The target is the guanine nucleotide exchange factor MSS4: MEPAEQPSELVSAEGRNRKAVLCQRCGSRVLQPGTALFSRRQLFLPSMRKKPALSDGSNPDGDLLQEHWLVEDMFIFENVGFTKDVGNIKFLVCADCEIGPIGWHCLDDKNSFYVALERVSHE

The starting antibody Fv, with heavy (HC) and light (LC) chains each numbered sequentially: VH: EVKLHQSGAELVNPGASVKISCKAPGYSITAILIEWVKQRPGHGLEWIGEIDPLEDKTNYNEKFKDKATFTADTSSNTAYMQLSSLTSDDSAVYYCAKGGFHYWGQGTTVTVSS VL: DIELTQSPSSMYASLGERVTITCKASQDIKNKFNWFQQKPGKSPKTLIYHTNILKDGVPSRFSGSGSGQDYSLIISSLEFEDMGIYYCLQYDSSVYTFGGGTKLELK

Predicted complex (target, then binder):
């Protein structure tokens, strides 16, 4: 199910999220149904922790994640926060409980915000 | 539902200053942007500006840059807006909101006596 | 600053009527556009964000559309609880601006 296959239960014919996207820890709503596009892109996200204090220049443990919900501006998220900038990258967290990173944003690409499917729940 | 809680109503003299607080109970203000909005009777809504408490960055509407000052205290999890040199035009309801405007505070009424 | 011209400034409508409120921006705002409802004595509530995304809990009779400079809020069948003041907002520029508001009253 993992390699190259689009998760059909989660992705509509138009390529959008069929379900709401929620924080895995507290269940707060990140995205409404239909608000994001499915995107396959390899992005490195540091390991999940509460209140991640991501240091500059040090990037020890994490995952290379392939499947993301893509939105064109940060205000499409209903309940997302962010970490300090790490170079030109801003990582996204749950605004309520601060678990993360759940997402990734390059400051040079203002219209692309990614939330990893594996780091959120869907209802 | 997420709620922002603002300090109570203020009755102040012309020329004074007032400081309005905005708290996010159960949430950290260091992970979000805080927006500030003014509403005068009959004048609708005006965006005053925003603060990024984590990066300690502010973005002010030029109309308010000499009127409003944003600060945040991460230890008390509170954002503040100070309004200075108050006049009758500053009598309004002031709101804070989370970035994206999905959640609003209840508003703080400031009345500048005449 | 980007100007939002909201129309009408006030209107009367009957229960069950289709209501349309418009905002025109002075330049392309790339769908970075929200609608709010404010009832007397209450703070604004987000109805629709990013042009056409319905906030959770908002009735499906509300919808938004638009692109470029022209945006609309539609109430398909007016209910009594829909009375209040509606505002639009653009957030494409570094200075966010609101429309002047539309007061919606029962006819």
């Amino acid at each position: 199910m993992e390699p190259a296959e689009q998760p059909s239960e989660l992705v509509s014919a138009e390529g959008r999220n069929r379900k709401a996207v929620l924080c895995q820890r507290c269940g707060s709503r990140v995205l409404q149904p239909g608000t994001a596009l499915f995107s396959r892109r390899q992005l490195f996200l540091p390991s999940m922790r509460k209140k991640p204090a991501l240091s500059d220049g040090s990037n020890p443990d994490g995952d290379l994640l392939q499947e993301h919900w893509l939105v064109e501006d940060m205000f499409i998220f209903e309940n997302v926060g962010f970490t300090k900038d790490v170079g030109n990258i801003k990582f996204l967290v749950c605004a309520d409980c601060e678990i993360g990173p759940i997402g990734w944003h390059c400051l040079d690409d203002k219209n692309s915000f990614y939330v990893a499917l594996e780091r959120v729940s869907h209802e | 539902e997420v709620k922002l809680h603002q300090s109570g109503a203020e009755l102040v003299n012309p020329g004074a200053s007032v400081k309005i607080s905005c708290k996010a109970p159960g949430y950290s203000i260091t992970a979000i942007l805080i927006e500030w909005v003014k509403q005068r009777p009959g004048h609708g809504l005006e965006w005053i500006g925003e603060i990024d408490p984590l990066e300690d960055k502010t973005n002010y509407n030029e109309k308010f840059k000499d009127k409003a000052t944003f600060t945040a205290d991460t230890s008390s999890n509170t954002a503040y807006m100070q309004l200075s040199s108050l006049t009758s035009d500053d009598s309004a309801v002031y709101y804070c909101a989370k970035g994206g405007f999905h959640y609003w505070g209840q508003g703080t009424t400031v009345t500048v006596s005449s | 600053d980007i100007e939002l011209t909201q129309s009408p400034s006030s209107m009367y409508a009957s229960l069950g009527e289709r209501v349309t409120i418009t905002c025109k921006a002075s330049q392309d705002i790339k769908n970075k556009f929200n609608w709010f409802q404010q009832k007397p004595g209450k703070s604004p509530k987000t109805l629709i964000y990013h042009t056409n995304i319905l906030k959770d809990g908002v009735p499906s009779r509300f919808s938004g559309s638009g692109s470029g400079q022209d945006y609309s809020l539609i109430i398909s069948s007016l209910e009594f609880e829909d009375m209040g003041i509606y505002y639009c907002l653009q957030y494409d520029s570094s200075v966010y601006t609101f429309g002047g508001g539309t007061k919606l009253e029962l006819k």

All structures here are computed, and the binding outcomes are judged from those models rather than measured.

What happens when the starting design, our first template, takes HC p.His102Arg and LC p.Tyr96Met?

Prediction: The pair is computed to be strongly unfavorable. In CDR-H3, arginine keeps histidine's hydrogen bonds to the backbone of target Phe75 and Phe77, and in CDR-L3, methionine still rests against Phe75. LC Lys55 slips off target Glu78, but the contacts hardly explain so large a drop.

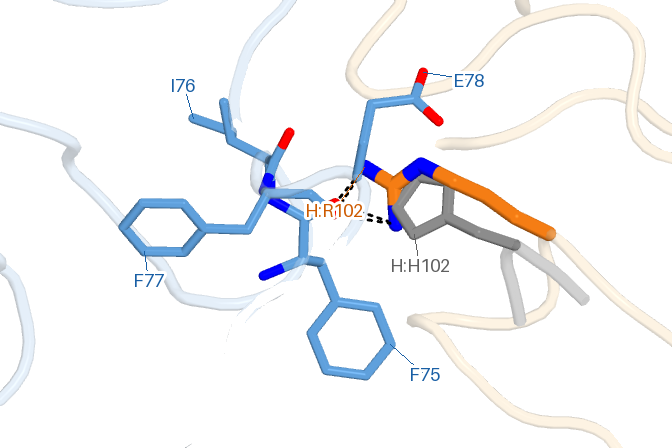
HC p.His102Arg beside target Phe75, Phe77 and Glu78, with the old side chain gray, the new one orange and target residues blue. The close-ups each come from a single predicted structure, whose polar contacts are dashed; the description keeps to bonds found in a majority of the models.

How do HC p.Lys98Thr and p.His102Ile, both in CDR-H3, fare?

Prediction: The variant is expected to bind more weakly. Lys98 only grazes the target around Asn79, and threonine makes no lasting contact. Isoleucine's side chain cannot hydrogen bond, so His102's links to the target backbone disappear, a plausible cost. The template stays.

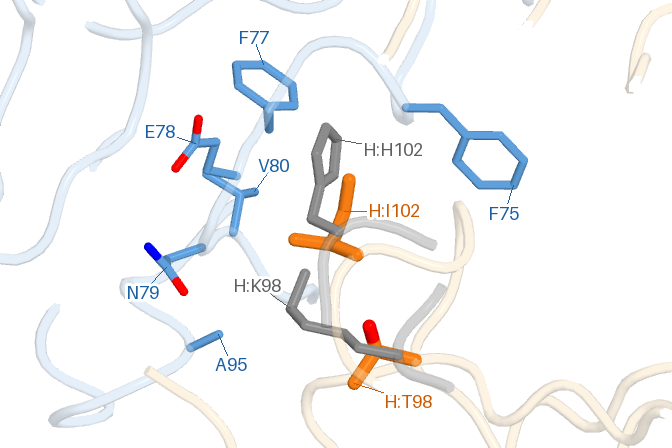
HC p.His102Ile and p.Lys98Thr near target Phe75, Phe77, Glu78 and Asn79.

What about HC p.Gly26Asn with p.Glu55Tyr?

Prediction: Modelled binding is essentially unchanged, and neither mutation is kept. Asn26 in CDR-H1 just reaches target Asp96. In CDR-H2, tyrosine removes a negative charge near target Asp85 and retains the hydrogen bond to its backbone, but gives up packing against Lys84. These changes may cancel.

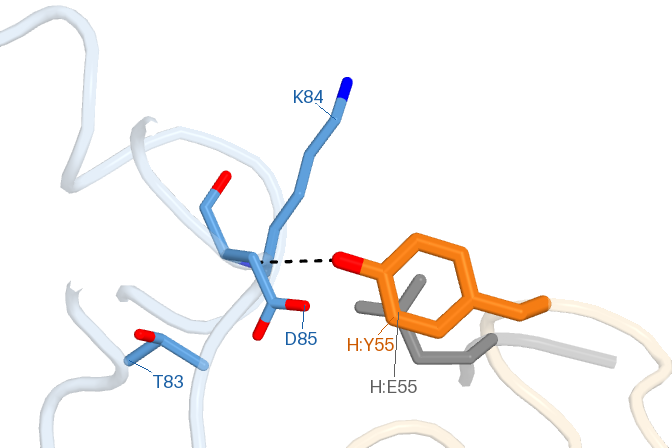
HC p.Glu55Tyr beside target Thr83, Lys84 and Asp85.

What do HC p.Leu54Glu and LC p.Leu54Ile do?

Prediction: The computed effect is neutral, so the template stands. HC Glu54 still lies against target Lys84 but leaves Thr83. In CDR-L2, isoleucine preserves the hydrogen bond to target Gln32, which uses the binder's backbone and needs no particular side chain.

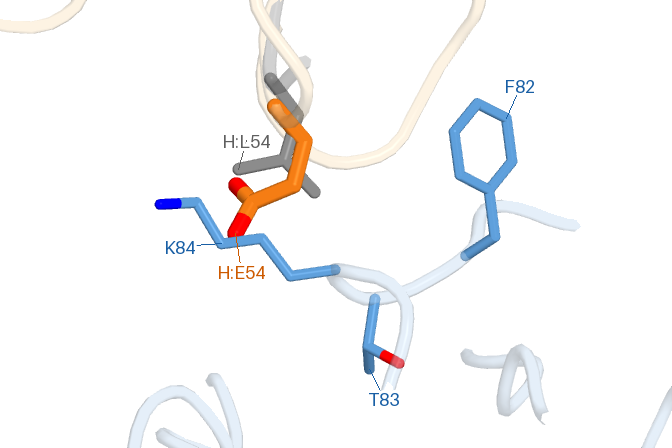
HC p.Leu54Glu near target Phe82, Thr83 and Lys84.

How does the complex respond to HC p.Ile32Phe and p.Lys98Ser?

Prediction: This step is predicted to destabilize it severely. Ile32 in CDR-H1 and Lys98 both brush target Val80 and Ala95, while neither replacement holds any contact. HC Ala31 also loses its backbone hydrogen bond with target Phe82. A bulky ring may displace CDR-H1, though the missing lysine could matter too.

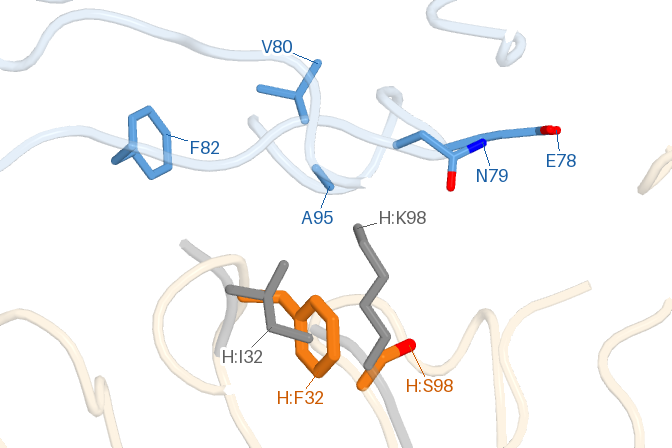
HC p.Lys98Ser and p.Ile32Phe near target Asn79, Val80, Phe82 and Ala95.

What comes of two aromatics in CDR-H3, HC p.Lys98Tyr and p.Gly100Phe?

Prediction: The result is a far poorer predicted binder. Gly100 merely skims target Phe75, whereas phenylalanine packs against Met74, Phe75 and Phe82. However, Tyr98 makes no stable contact, HC His102 loses its bond to the Phe75 backbone, and LC Tyr91 stops packing against target Asp73. The added bulk may push neighbors out of place.

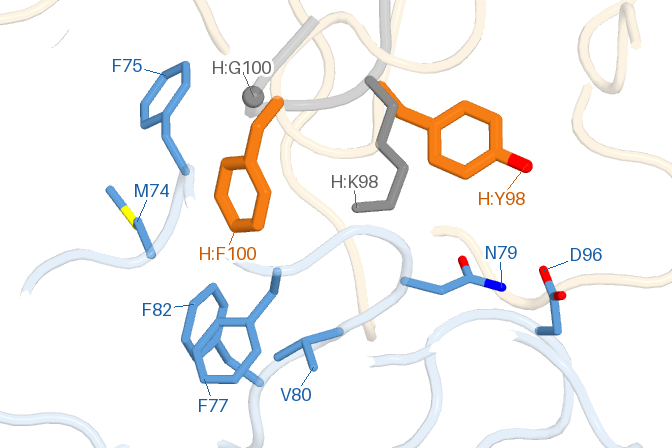
HC p.Gly100Phe and p.Lys98Tyr with target Met74, Phe75, Asn79 and Phe82.

Where do HC p.Leu33Pro and p.Gly99Arg leave the design?

Prediction: It is expected to bind about as well as the template, which remains. Arginine's long chain reaches target Met74 and Phe75, improving on glycine's glancing contact, and new salt bridges form elsewhere. Possibly offsetting this, proline in CDR-H1 abandons target Phe82, while HC His102 and LC His50 each lose a hydrogen bond.

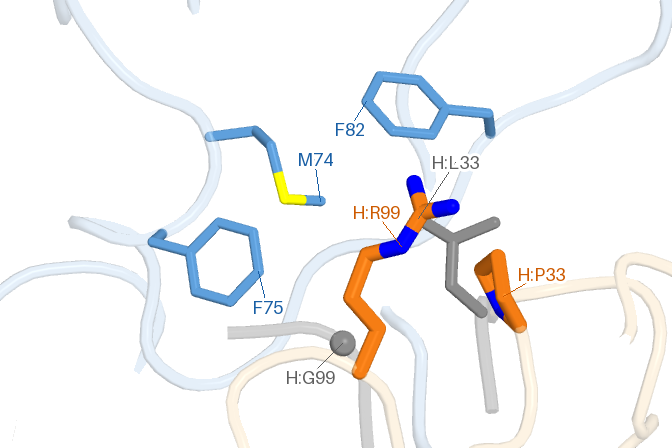
HC p.Gly99Arg and p.Leu33Pro by target Met74, Phe75 and Phe82.

How do HC p.Ile32Thr and p.Gly99Leu compare?

Prediction: This variant is predicted to bind more tightly and becomes the template. Leucine packs against target Asn79, Val80 and Ala95, plausibly burying surface that glycine left uncovered. Threonine, like isoleucine, sits lightly against the strand carrying target Val80 and Phe82. HC Lys57 also gains a salt bridge to target Asp85. The two mutations' contributions cannot be separated.

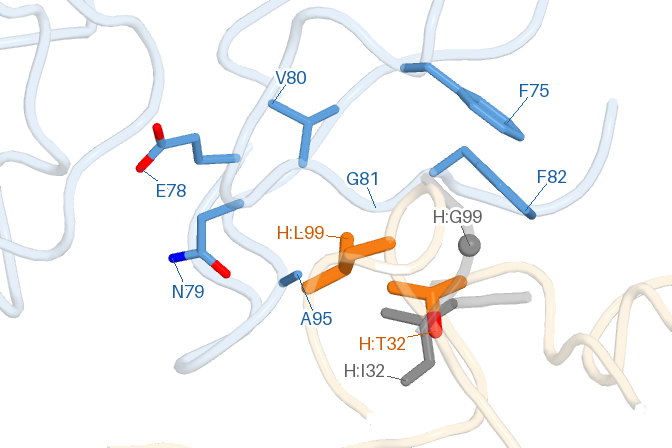
HC p.Gly99Leu and p.Ile32Thr beside target Asn79, Val80, Phe82 and Ala95.

What follows from HC p.Thr32Pro and p.Pro53Ile?

Prediction: The predicted effect is negative. Pro32 loses threonine's light contacts, and position 53 in CDR-H2 touches the target in neither form. The backbone bond with target Phe82 shifts from HC Ala31 to Thr30, and HC Leu33 leaves that ring. Moving a rigid proline from one loop to another may reshape both.

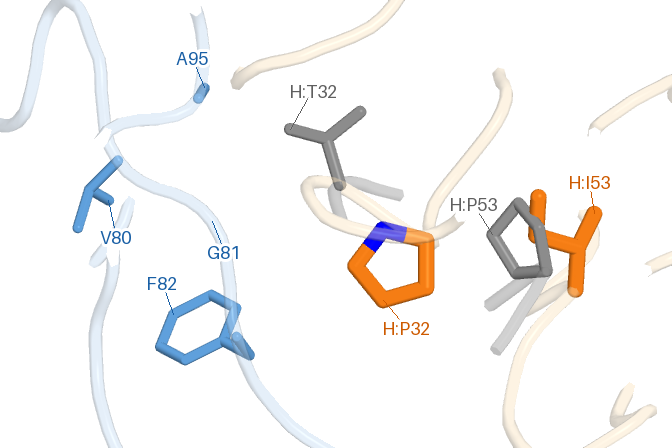
HC p.Thr32Pro and p.Pro53Ile with target Val80, Gly81, Phe82 and Ala95.

And HC p.Tyr27Leu together with p.Glu55Asp?

Prediction: These are computed to be unfavorable. Leu27 in CDR-H1 packs against target Asp96, as tyrosine does. Aspartate, one carbon shorter than glutamate, loses the contacts with target Lys84 and Asp85, suggesting that reach matters. Nearby salt bridges also break, from HC Asp52 to target Lys90 and from HC Lys57 to Asp85.

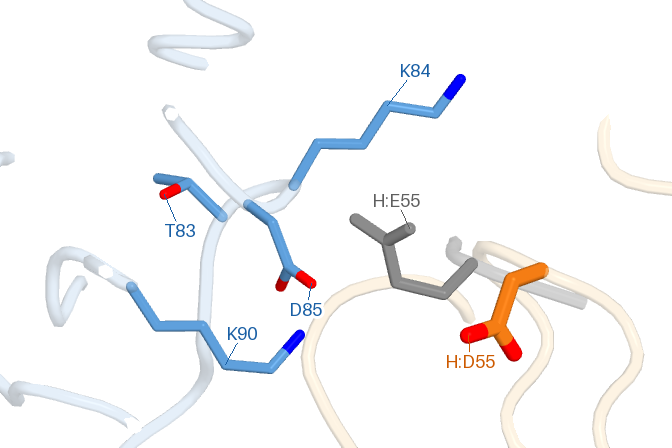
HC p.Glu55Asp near target Lys84, Asp85 and Lys90.

What is the effect of HC p.Ser28Thr and p.Asp52Ser?

Prediction: They are predicted to stabilize the complex, and both enter the template. Thr28 in CDR-H1 adds a hydrogen bond to serine's packing against target Glu98. Ser52 in CDR-H2 gives up aspartate's contacts with target Phe82 and Lys90. Meanwhile HC Thr32 bonds to the backbone of target Val80, and HC Lys98 forms a salt bridge with target Asp96. Better seating of these loops may outweigh the losses.

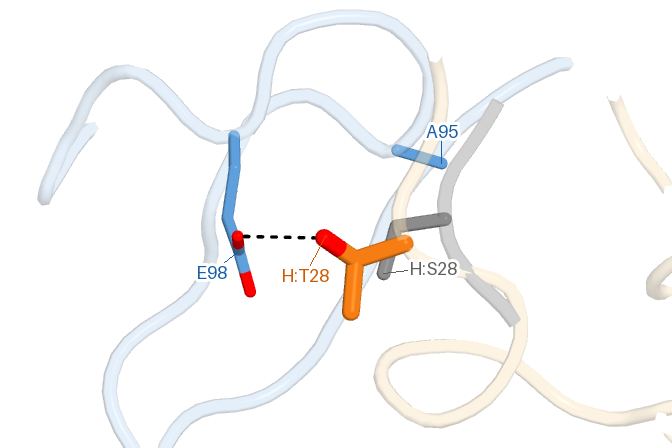
HC p.Ser28Thr beside target Ala95 and Glu98.

How does the template take HC p.Leu33Ile and p.Leu54Asn?

Prediction: The pair makes a better predicted binder and is carried forward. Ile33 stays on target Phe82 but releases Met74. Leu54, by now packed against target Met74, Phe82, Lys90 and Phe113, gives way to an amide that hydrogen bonds to target Glu98. HC Thr28 and Ala31 gain packing on target Cys97 and Ala95, respectively. Some other bonds are lost, so the benefit may reflect a broader shift in fit.

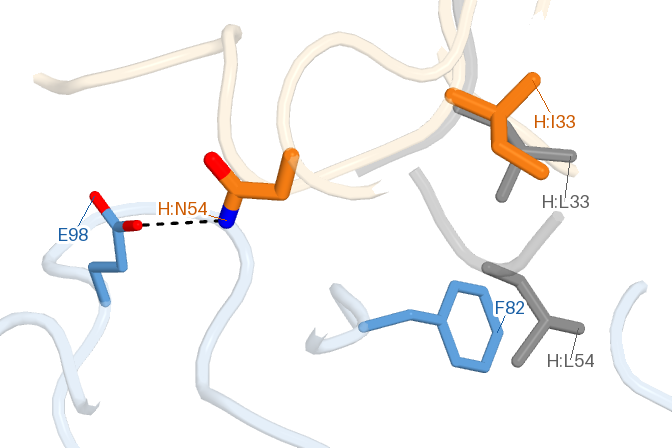
HC p.Leu54Asn and p.Leu33Ile with target Phe82 and Glu98, the old binder overlaid on the new pose.

What if CDR-H2 receives HC p.Asn54Gln and p.Glu55Pro?

Prediction: The design is expected to bind more weakly. Glutamine keeps the amide but loses the bond to target Glu98, only skimming Thr83, Lys84 and Lys90. Proline forfeits Glu55's packing on target Phe82 and its salt bridge to Lys90. Either loss could contribute, and the template is retained.

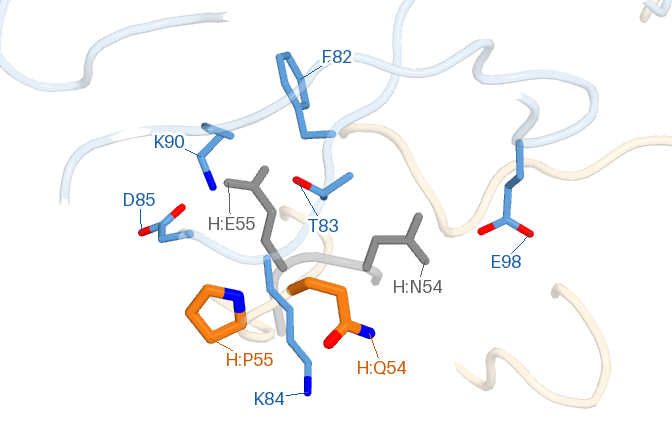
HC p.Asn54Gln and p.Glu55Pro near target Phe82, Lys84, Lys90 and Glu98.

How do HC p.Thr32Ala and LC p.Ile53Leu play out?

Prediction: Computed binding holds about level, and neither is adopted. Leucine in CDR-L2 matches isoleucine's packing on target Thr35. Alanine loses the hydrogen bond to target Val80, and HC Ala31 loses its bond with Phe82. Neither bond therefore seems essential, and small size may matter more at HC position 32.

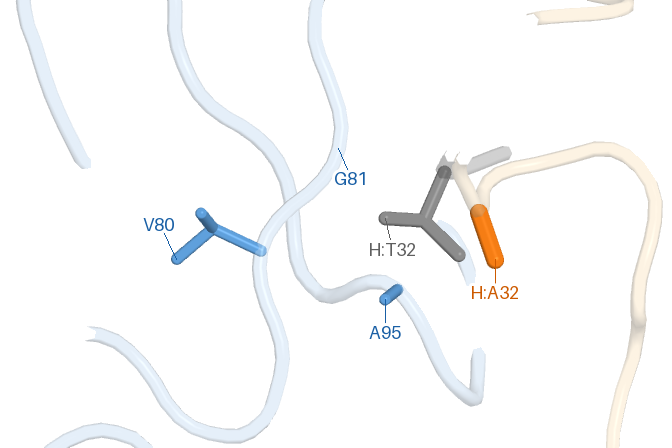
HC p.Thr32Ala beside target Val80, Gly81 and Ala95.

What happens with HC p.Leu99Glu and LC p.Leu54Val?

Prediction: This step is predicted to destabilize the complex. Valine preserves the backbone bond to target Gln32. Leu99 now sits against target Met74, Phe75 and Phe82, and glutamate reaches only the first two. Placing a carboxylate on this hydrophobic patch is the likelier cost.

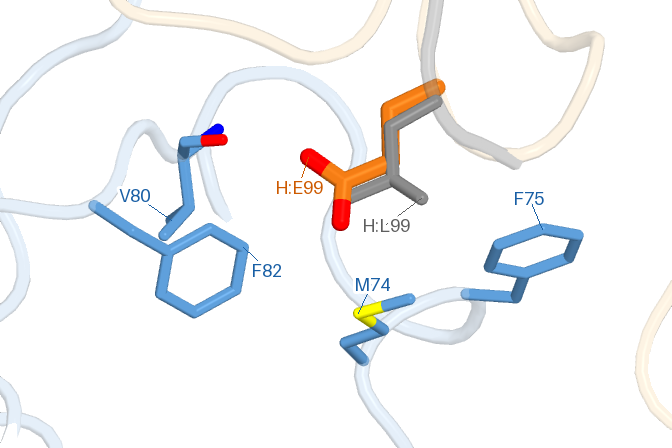
HC p.Leu99Glu by target Met74, Phe75 and Phe82.

What do HC p.Phe101Glu and LC p.Leu54Tyr bring?

Prediction: The modelled effect is negative, leaving the template in place. Tyrosine also keeps the backbone bond to target Gln32. In CDR-H3, glutamate trades phenylalanine's packing on target Phe75 for contacts with Glu78 and Ala95, while CDR-H1 loses some of its hold. Swapping an aromatic contact for an acid beside another acid probably hurts.

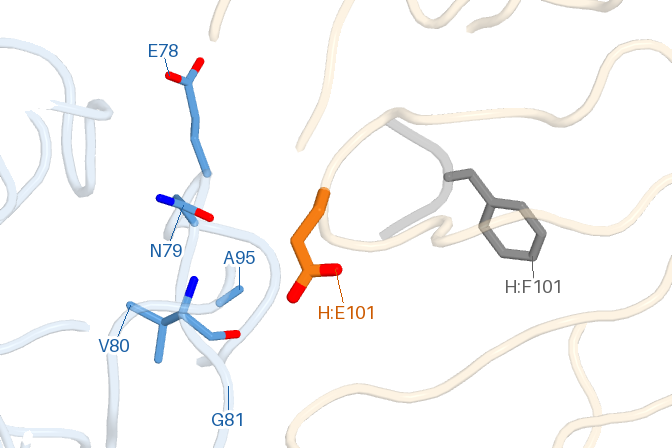
HC p.Phe101Glu near target Glu78 and Ala95, the old binder overlaid on the new pose.

The best design combines HC p.Ser28Thr, p.Ile32Thr, p.Leu33Ile, p.Asp52Ser, p.Leu54Asn and p.Gly99Leu with the original LC. Its interface is modelled with confidence, and it is predicted to bind far more tightly than the start: VH: EVKLHQSGAELVNPGASVKISCKAPGYTITATIIEWVKQRPGHGLEWIGEISPNEDKTNYNEKFKDKATFTADTSSNTAYMQLSSLTSDDSAVYYCAKLGFHYWGQGTTVTVSS VL: DIELTQSPSSMYASLGERVTITCKASQDIKNKFNWFQQKPGKSPKTLIYHTNILKDGVPSRFSGSGSGQDYSLIISSLEFEDMGIYYCLQYDSSVYTFGGGTKLELK

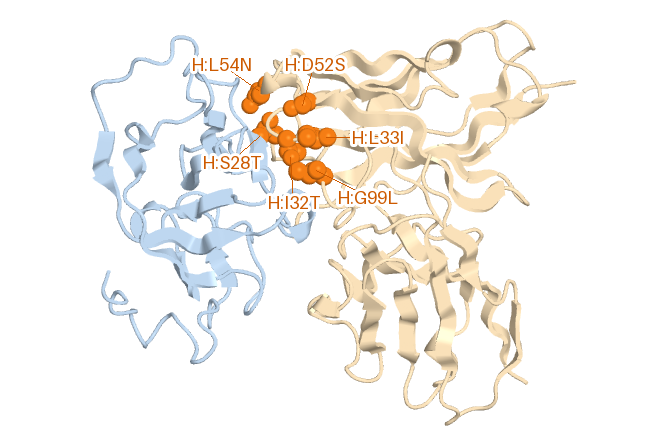
The whole final complex, with the target pale blue, the binder pale orange and side chains that differ from the start as orange spheres.

So what does MSS4 want from a binder? Since every step paired two mutations, single-position preferences are inferences. The predictions favor hydrophobic cover for target Met74, Phe75 and Phe82, supplied by HC Ile33, Leu99 and Phe101 and LC Tyr91 and Tyr96.

Around that patch, they favor polar partners. Small side chains at HC 28 and 32 sit near target Asp96 and Val80, HC Asn54 bonds to target Glu98, and HC His102 bonds to the Phe75 backbone. HC Lys98 pairs with target Asp96, and every variant replacing it or His102 is a poorer predicted binder. HC Glu55 and Lys57 complement target Lys90 and Asp85, although tyrosine was tolerated at 55 in the starting design. LC His50 bonds to target Glu72 and Asp73 and LC Asp56 pairs with Arg29, while LC 54 holds Gln32 through its backbone with every side chain tried.

The predictions argue against acids at HC 99 and 101, aromatic bulk at HC 32 and 100, proline at HC 32 and 55, and shortening HC Glu55 to aspartate.